# Side-chain swaps in a minibinder for a MarR family regulator

The target was a DNA-binding transcriptional regulator of the MarR family, from Actinomycetes.

Target sequence: MEEPPNELAWAVHHLATAAAEVDAATARRMGLSAGDFLALKHLMVAEEPIGPVELGRLLGLTSGAATGLVDRLQRAGWVDRAPHPGDRRRQVLTATPRTTEAVLAELHPLAGDIARVSAALPAEHRRLVIDVLHDLARLHRRRTGEGRSSDRAKVE

Starting binder sequence: MSEAERMELEFLIDMYLLQAKKHIKAHGPGSENKEIDEEIEKAKEILRTFSLEELSEFIRAYAKEAEKDGNPANNLGILMELAEEFKARQ

Computed backbone of the complex, before any changes:
């Protein structure tokens, strides 16, 4: 049997680059740099409150650049700081109502397009696609510096 | 009502609930994650009874009330009160 081409990997690559183009266009419409918008997106989608250190790591920034970014976003009214619930020396960041409204307004049309794609699938196929996308997202995150450390330890 | 249109509005609600949960964790002491999750599920149950038009109207009303209140740690409570109010109008 001839082995099929790796069409999934190509599809994932094209999806990732298309998503980055959407993010860049969205940042421009909001009057933000690409990095500033990506920071807000990370804050919005994180399951738990994250702090400036983790945000900087996610964006690939030095600690000084991350501090400057957070200060800028706070001054402009995009983020708030709060003490970390478990360690008062640390801070967490939350999206202000301004961020929530602006980001969701930008995401809304694409969410509608994605919903139409989803609704066109039979329910069992929809579940399969969702599970695969979650797995692929986890694989991508593992390829960051933190994910690579985990993979090396596991091999060992 | 279109399944796709409802999925779209439910995505917006999920994002609003996620932000409300994080604000309570960051700015509001004392609430347990279980209690917050139970309130969120209760809200979702009420919202499932809404027509597409009611859900759309609800989202706009919530955004307006949350902005007017100005304290995001109150957002889950605001959402619940509005959900109950809209349900009572059915």
């Amino acid at each position: 049997m001839e082995e099929p081409p790796n069409e999934l990997a190509w599809a994932v690559h094209h999806l990732a680059t298309a998503a980055a183009e959407v993010d860049a266009a969205t940042a421009r419409r909001m009057g933000l740099s690409a990095g500033d918008f990506l920071a807000l997106k990370h804050l919005m989608v994180a399951e738990e409150p994250i702090g400036p250190v983790e945000l900087g790591r996610l964006l690939g920034l030095t600690s000084g650049a991350a501090t400057g970014l957070v200060d800028r976003l706070q001054r402009a009214g995009w983020v708030d700081r709060a003490p970390h619930p478990g360690d008062r020396r640390r801070q967490v960041l939350t999206a202000t109502p301004r961020t929530t409204e602006a980001v969701l307004a930008e995401l809304h049309p694409l969410a509608g397009d994605i919903a139409r794609v989803s609704a066109a699938l039979p329910a069992e196929h929809r579940r399969l696609v969702i599970d695969v996308l979650h797995d692929l997202a986890r694989l991508h995150r593992r390829r960051t510096g933190e994910g690579r450390s985990s993979d090396r330890a596991k091999v060992e | 009502m279109s399944e796709a249109e409802r999925m779209e509005l439910e995505f917006l609600i999920d994002m609003y609930l996620l932000q409300a949960k994080k604000h309570i964790k960051a700015h509001g002491p004392g609430s347990e994650n279980k209690e917050i999750d139970e309130e969120i599920e209760k809200a979702k149950e009420i919202l499932r009874t809404f027509s597409l038009e009611e859900l759309s109207e609800f989202i706009r009303a919530y955004a307006k009330e949350a902005e007017k209140d100005g304290n995001p740690a109150n957002n889950l409570g605001i959402l619940m009160e509005l959900a109950e109010e809209f349900k009572a109008r059915q």

All structures and binding effects described here were computed, and would need experiments to confirm them.

## Lys25Val

Lys25Val, in the binder's first helix, was predicted to be neutral. Lys25 had formed a salt bridge with Glu48 and rested against Pro49, both in a target loop. Valine kept only the proline contact. The bridge apparently added little, as is common for solvent-exposed ion pairs. The starting design was retained.

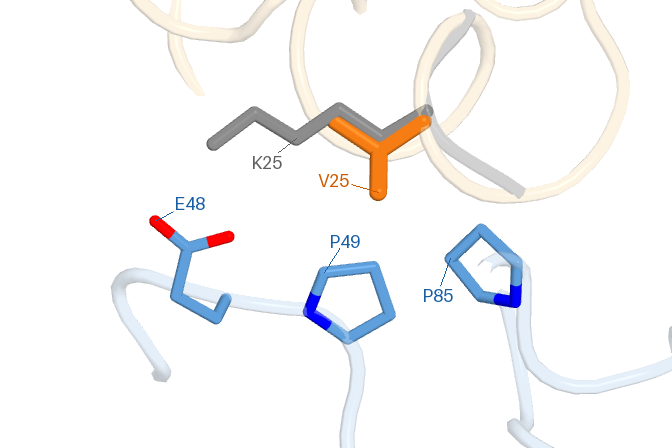
Lys25Val near target Glu48 and Pro49, with the old side chain gray, the new one orange and target residues blue. Throughout, dashed lines are the polar contacts of just the one model drawn; the text goes by what most predictions agree on, which may be fewer bonds.

## Glu3Gln/Ala4Gly

The Glu3Gln/Ala4Gly mutant was a poorer predicted binder than the starting design. Uncharged Gln3 still met target Ala119 but lost the salt bridge to Arg126. Gly4 only grazed target Ala115 and Arg116, where alanine's methyl group had nestled. Glycine also tends to destabilize helices, so either swap could have been responsible.

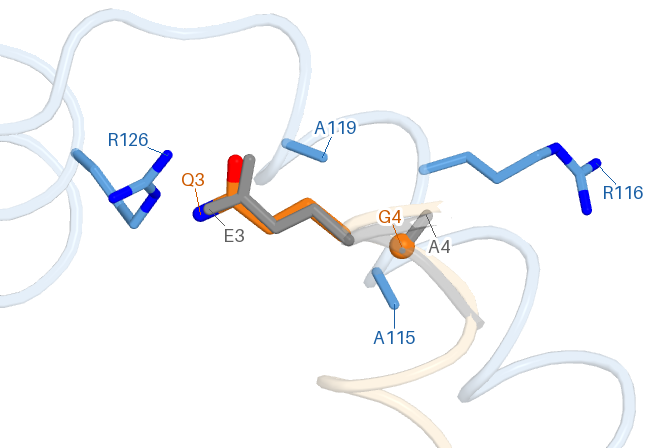
Glu3Gln/Ala4Gly beside target Ala115, Arg116, Ala119 and Arg126.

## Glu3Gln/Met7Ile/Lys22Trp

Glu3Gln/Met7Ile/Lys22Trp was predicted to be severely damaging, and no reliable binding mode emerged. Glu3 and Met7 had both engaged target Arg126, while Lys22 had hydrogen-bonded to the target backbone at Leu43, Met44 and Ala46. A bulky indole could hardly reproduce the bonding of lysine's amino group, although the swaps' individual effects were unresolved.

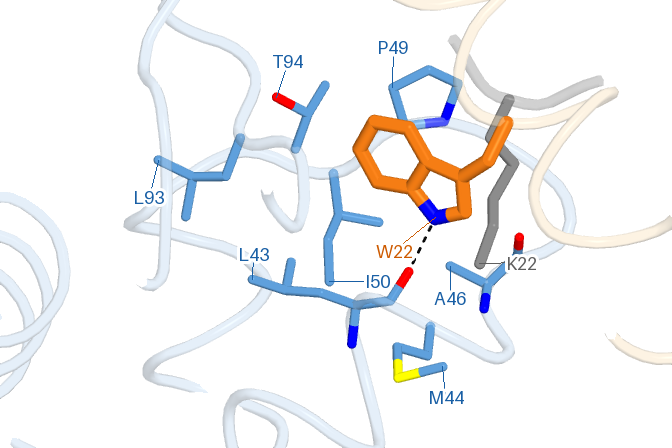
Lys22Trp among target Leu43, Met44, Ala46 and Pro49.

## Met7Phe/Glu8Arg/Leu18Met

Met7Phe/Glu8Arg/Leu18Met gave a much poorer predicted binder that could not be placed with confidence. Originally, Met7 lay against target Ala115, Ala119 and Arg126, Glu8 hydrogen-bonded to His108, and Leu18 met Val45 and Glu47. A rigid ring at position 7 or the reversed charge at position 8 may have disturbed this fit.

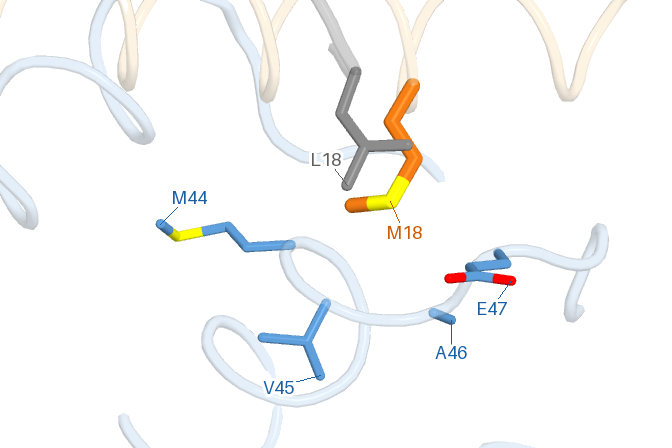
Leu18Met next to target Met44, Val45, Ala46 and Glu47.

## Ala4Met/His23Asn

Ala4Met/His23Asn was predicted to be strongly beneficial and became the best design so far. Met4 touched target Ala115 and Arg116, just as alanine had. His23 had leaned on target Thr94 and bonded to the backbone of Ala95, whereas Asn23 hydrogen-bonded to Asp80 and Thr94. Its compact amide, both a donor and an acceptor, plausibly suited these polar strand residues. Binder Ile59 also gained contact with target Glu101. This mutant alone could not separate the swaps.

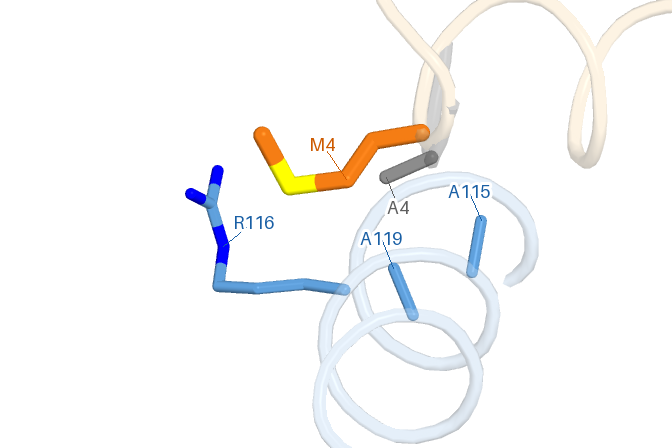
Ala4Met facing target Ala115, Arg116 and Ala119.

## Glu8Arg/Leu12Ser/Leu18Met

Compared with the best design so far, Glu8Arg/Leu12Ser/Leu18Met was predicted to be highly deleterious. Arg8 stayed beside target His108 but lacked glutamate's hydrogen bond to it. Ser12 bonded to that histidine instead, giving up leucine's nonpolar contact, and Met18 shifted from target Glu47 to Val45. The salt bridge from binder Glu3 to target Arg126 also disappeared. The new hydrogen bond evidently did not offset the combined changes.

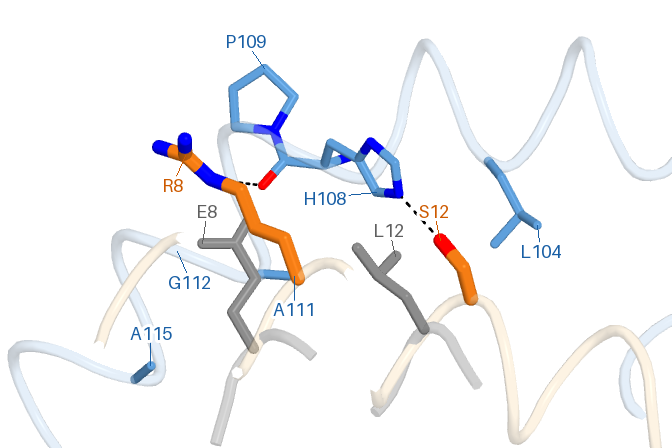
Glu8Arg/Leu12Ser around target Leu104, His108, Ala111 and Gly112.

## Met4Ala

The reversion Met4Ala was predicted to be advantageous and was carried forward. Both side chains touched target Ala115 and Arg116, so the contacts did not explain the gain, though a small residue may sit more comfortably between closely apposed helices. The new best design so far differed from the start only by His23Asn, which identified that swap as the source of the earlier improvement.

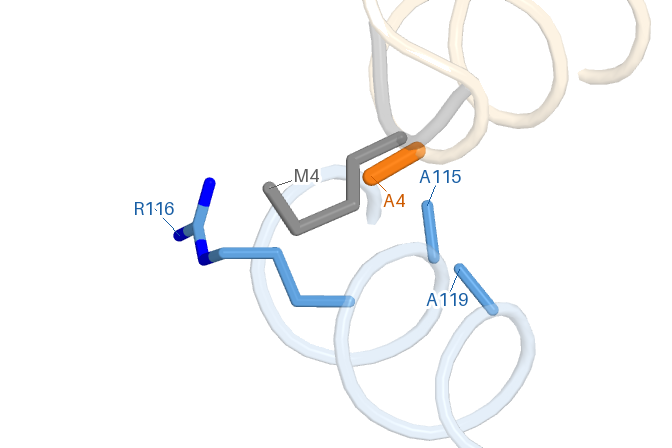
Met4Ala opposite target Ala115, Arg116 and Ala119.

## Glu5Asp/Glu8Gln/Gln19Asn

Glu5Asp/Glu8Gln/Gln19Asn yielded a better predicted binder, and all its swaps were kept. Position 5 made no lasting target contact before or after. Gln8 preserved the hydrogen bond to target His108 and added a bond to its backbone, as an amide can donate where a carboxylate cannot. The shorter Asn19 still bonded to the backbone of target Met44 but no longer reached Thr100. Binder Leu12 regained a contact with His108 that had lapsed with Met4Ala. Gln8 offered a plausible explanation, but was not tested alone.

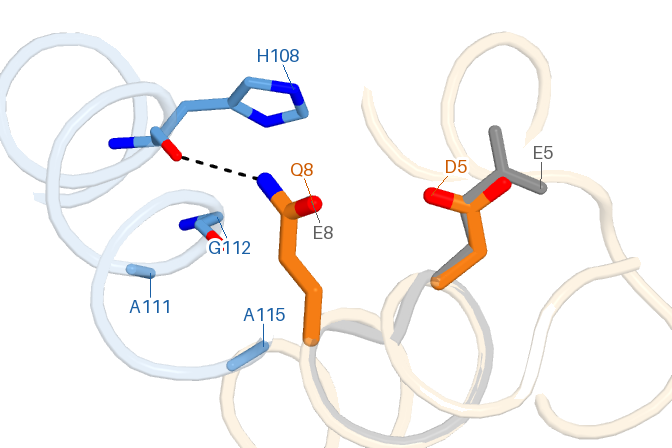
Glu8Gln/Glu5Asp with target His108, Ala111, Gly112 and Ala115.

## Arg60Asn

Arg60Asn, in the binder's third helix, was predicted to be very damaging. Arg60 had only brushed target Glu101, and asparagine made no persistent contact. Elsewhere, binder Asn23 lost its bond to target Asp80. So marginal a contact at position 60 did not readily explain the penalty. Lost attraction to Glu101, or asparagine's weaker helix propensity, may have contributed.

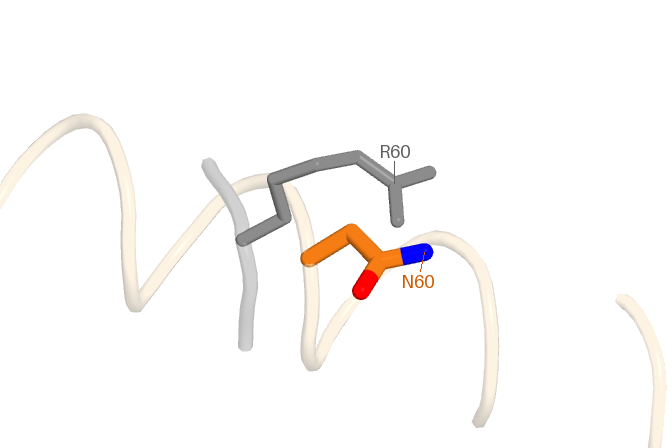
Arg60Asn, with the old binder laid onto the new pose and no target residue near enough to draw.

## Ala4Val/Met7Arg

The Ala4Val/Met7Arg mutant was a far poorer predicted binder. Val4 touched target Ala115 but not Arg116. Met7 had spread across target Ser118, Ala119 and Arg126, whereas Arg7 merely skimmed Ala115, and binder Glu3 lost its salt bridge. Repulsion from target Arg126 and crowding by the branched valine could each have loosened this end of the helix.

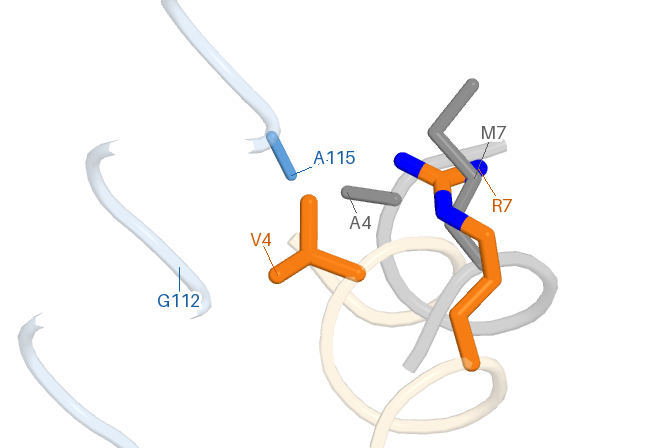
Ala4Val/Met7Arg near target Gly112 and Ala115, with the old binder laid onto the new pose.

## Glu3Met/Asn23Ala/Ile59Glu

Glu3Met/Asn23Ala/Ile59Glu was predicted to be strongly deleterious, leaving no dependable model of the complex. Methionine could not replace Glu3's salt bridge to target Arg126, nor could alanine supply Asn23's hydrogen bonds to Asp80 and Thr94. Glu59 also put an acid where isoleucine had met target Glu101. Any of these might have mattered.

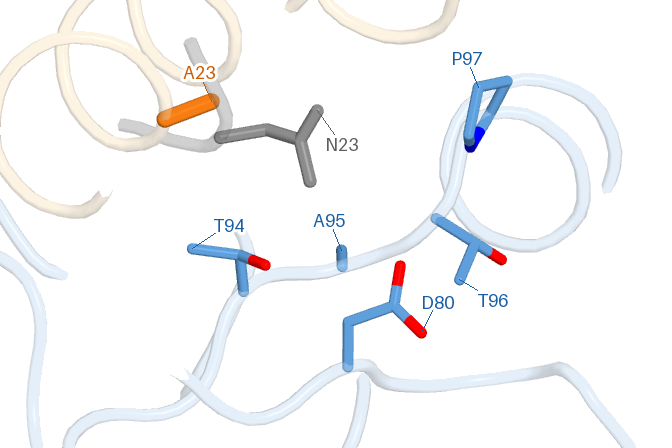
Asn23Ala beside target Asp80, Thr94 and Ala95.

## Leu18Ile

On its own, Leu18Ile was predicted to be severely damaging, and the binder's placement became uncertain. Leu18 had rested against Glu47 in the target loop. Isoleucine has the same volume but branches nearer the backbone, so shape may have mattered more than hydrophobicity here. The lost contact alone hardly explained so large an effect.

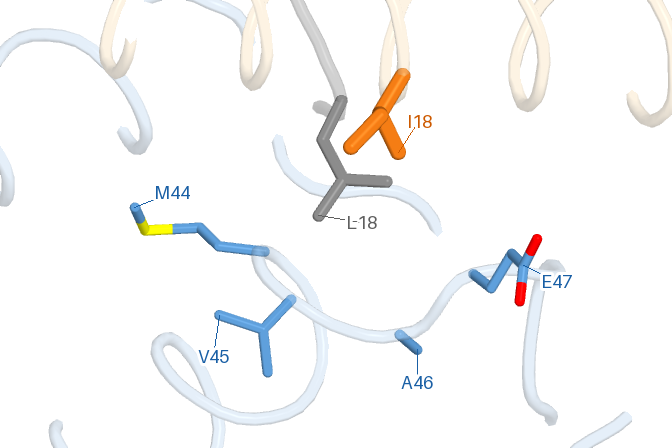
Leu18Ile by target Met44, Val45, Ala46 and Glu47.

## Ala4Val/Asn75Asp

Ala4Val/Asn75Asp made a much poorer predicted binder. Val4 retained alanine's contacts with target Ala115 and Arg116, but binder Glu3 and Met7 both left Ala119, and Met7 also left Arg126. In the fourth helix, Asp75 lost asparagine's faint contact with target Pro97. Valine may have nudged the first helix aside, though the added charge could also have contributed.

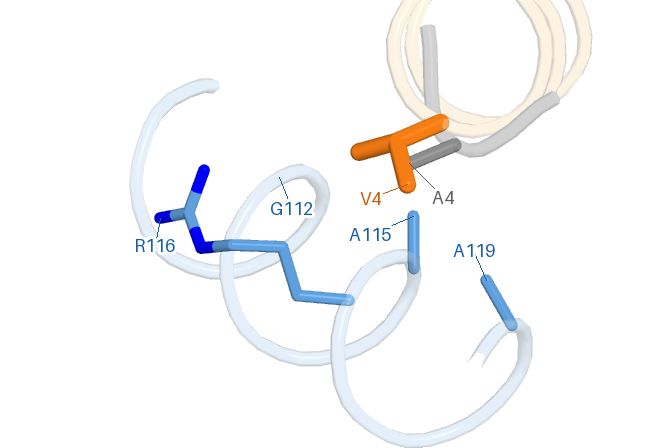
Ala4Val against target Ala115, Arg116 and Ala119.

## Phe11Tyr/Asn19Phe/Leu52Asn

Phe11Tyr/Asn19Phe/Leu52Asn was predicted to be highly deleterious and gave no trustworthy binding geometry. Phe11 had contacted target Ala111, and Leu52 had contacted His108, so these swaps added polarity at nonpolar contacts. Conversely, Phe19 removed the amide that had bonded to the backbone of target Met44. Which mismatch mattered most remained unknown.

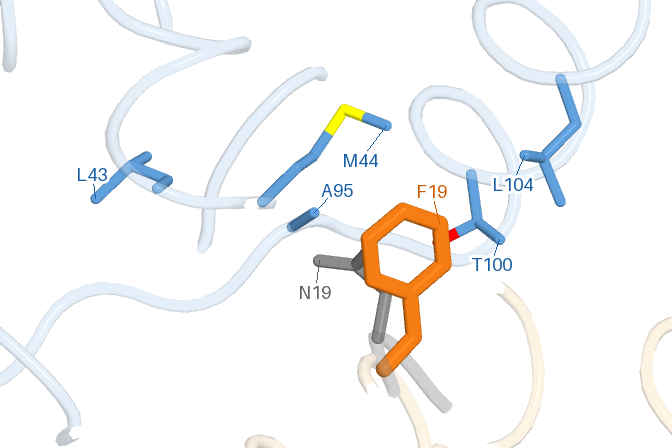
Asn19Phe among target Leu43, Met44, Thr100 and Leu104.

## Ile59Leu/Ala66Ile

A large drop in predicted binding followed Ile59Leu/Ala66Ile, both swaps lying in the third helix. Leu59 nearly lost isoleucine's contact with target Glu101. Ile66 still met target Pro97, but binder Tyr62 no longer did, and Asn23 traded its bond to target Asp80 for the backbone of Ala95. Extra bulk at position 66 or the altered shape at 59 may have shifted the binder.

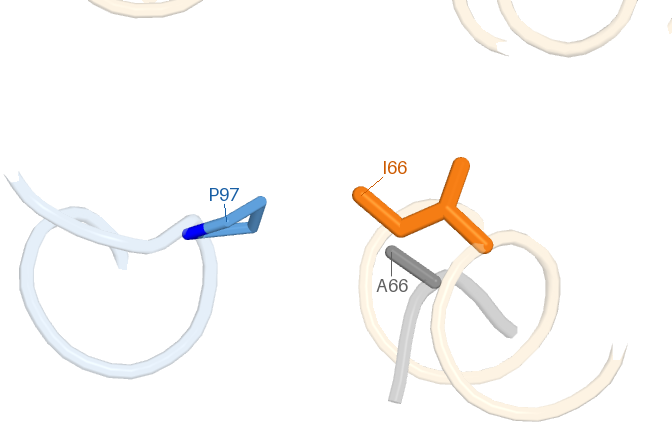
Ala66Ile next to target Pro97.

## Gln8Asn/Leu12Ile/Lys22Glu

Gln8Asn/Leu12Ile/Lys22Glu was predicted to be very damaging. The shorter Asn8 lost its hydrogen bonds to target His108, and Ile12 only grazed that residue. Glu22 lost lysine's bonds to the target backbone at Leu43, Met44 and Ala46. A carboxylate cannot donate to carbonyl oxygens, and nearby target Glu48 may have repelled it. These losses probably added together.

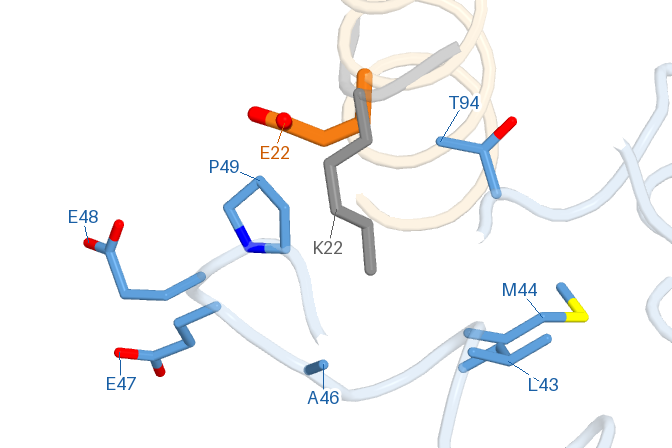
Lys22Glu beside target Leu43, Met44, Ala46, Glu48 and Pro49.

## Leu18Ile/Tyr62Glu

The Leu18Ile/Tyr62Glu mutant was a far poorer predicted binder. Ile18 left target Glu47 and only skimmed Met44 and Ala46. Glu62 lost the contact that tyrosine's ring had made with target Pro97, and binder Asn23 lost its bond to Asp80. Because Leu18Ile had already been strongly damaging alone, the cost of Tyr62Glu could not be judged.

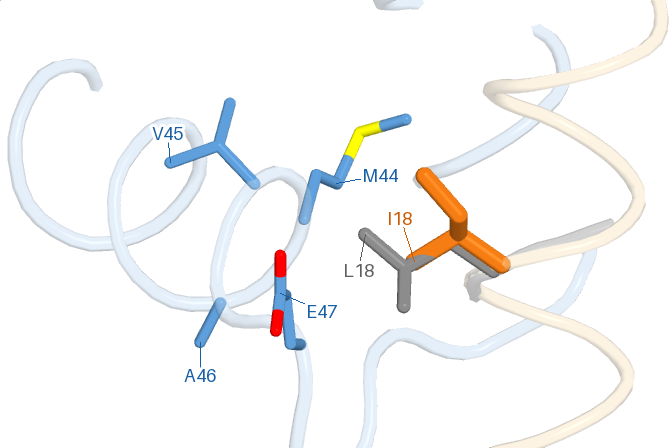
Leu18Ile near target Met44, Ala46 and Glu47.

## What the target favored

The best design overall carried Glu5Asp/Glu8Gln/Gln19Asn/His23Asn. It was a far better predicted binder than the start, with a confidently modelled interface.

Final binder sequence: MSEADRMQLEFLIDMYLLNAKKNIKAHGPGSENKEIDEEIEKAKEILRTFSLEELSEFIRAYAKEAEKDGNPANNLGILMELAEEFKARQ

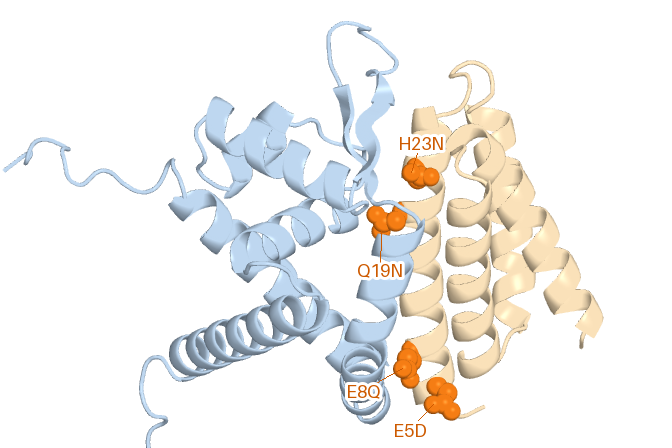
The final complex, with the target pale blue, the binder pale orange and side chains differing from the start as orange spheres.

The binder's first helix carried most of the interface. The clearest predicted preference was for asparagine over histidine at position 23, bonding to target Asp80 and Thr94. The predictions also favored designs with hydrogen-bond donors aimed at the target backbone: Gln8 at His108, Asn19 at Met44, and Lys22 at Leu43, Met44 and Ala46. Near the helix's start, they favored an acidic Glu3 for target Arg126, a small Ala4 against Ala115 and Arg116, and a flexible, uncharged Met7 over Ala119.

Binder Phe11, Leu12, Met15, Tyr16 and Leu18 supplied largely nonpolar contacts along the middle, while Leu52, Ile59, Tyr62, Ala63 and Ala66 of the third helix met target His108, Glu101 and Pro97. Lys25's salt bridge appeared dispensable.

Single swaps argued against methionine at binder position 4, isoleucine at 18 and asparagine in place of Arg60. On the weaker evidence of combined swaps, the predictions disfavored glycine or valine at 4, arginine at 7 or 8, acids at 22 or 59, and loss of the donors that bonded to the target backbone.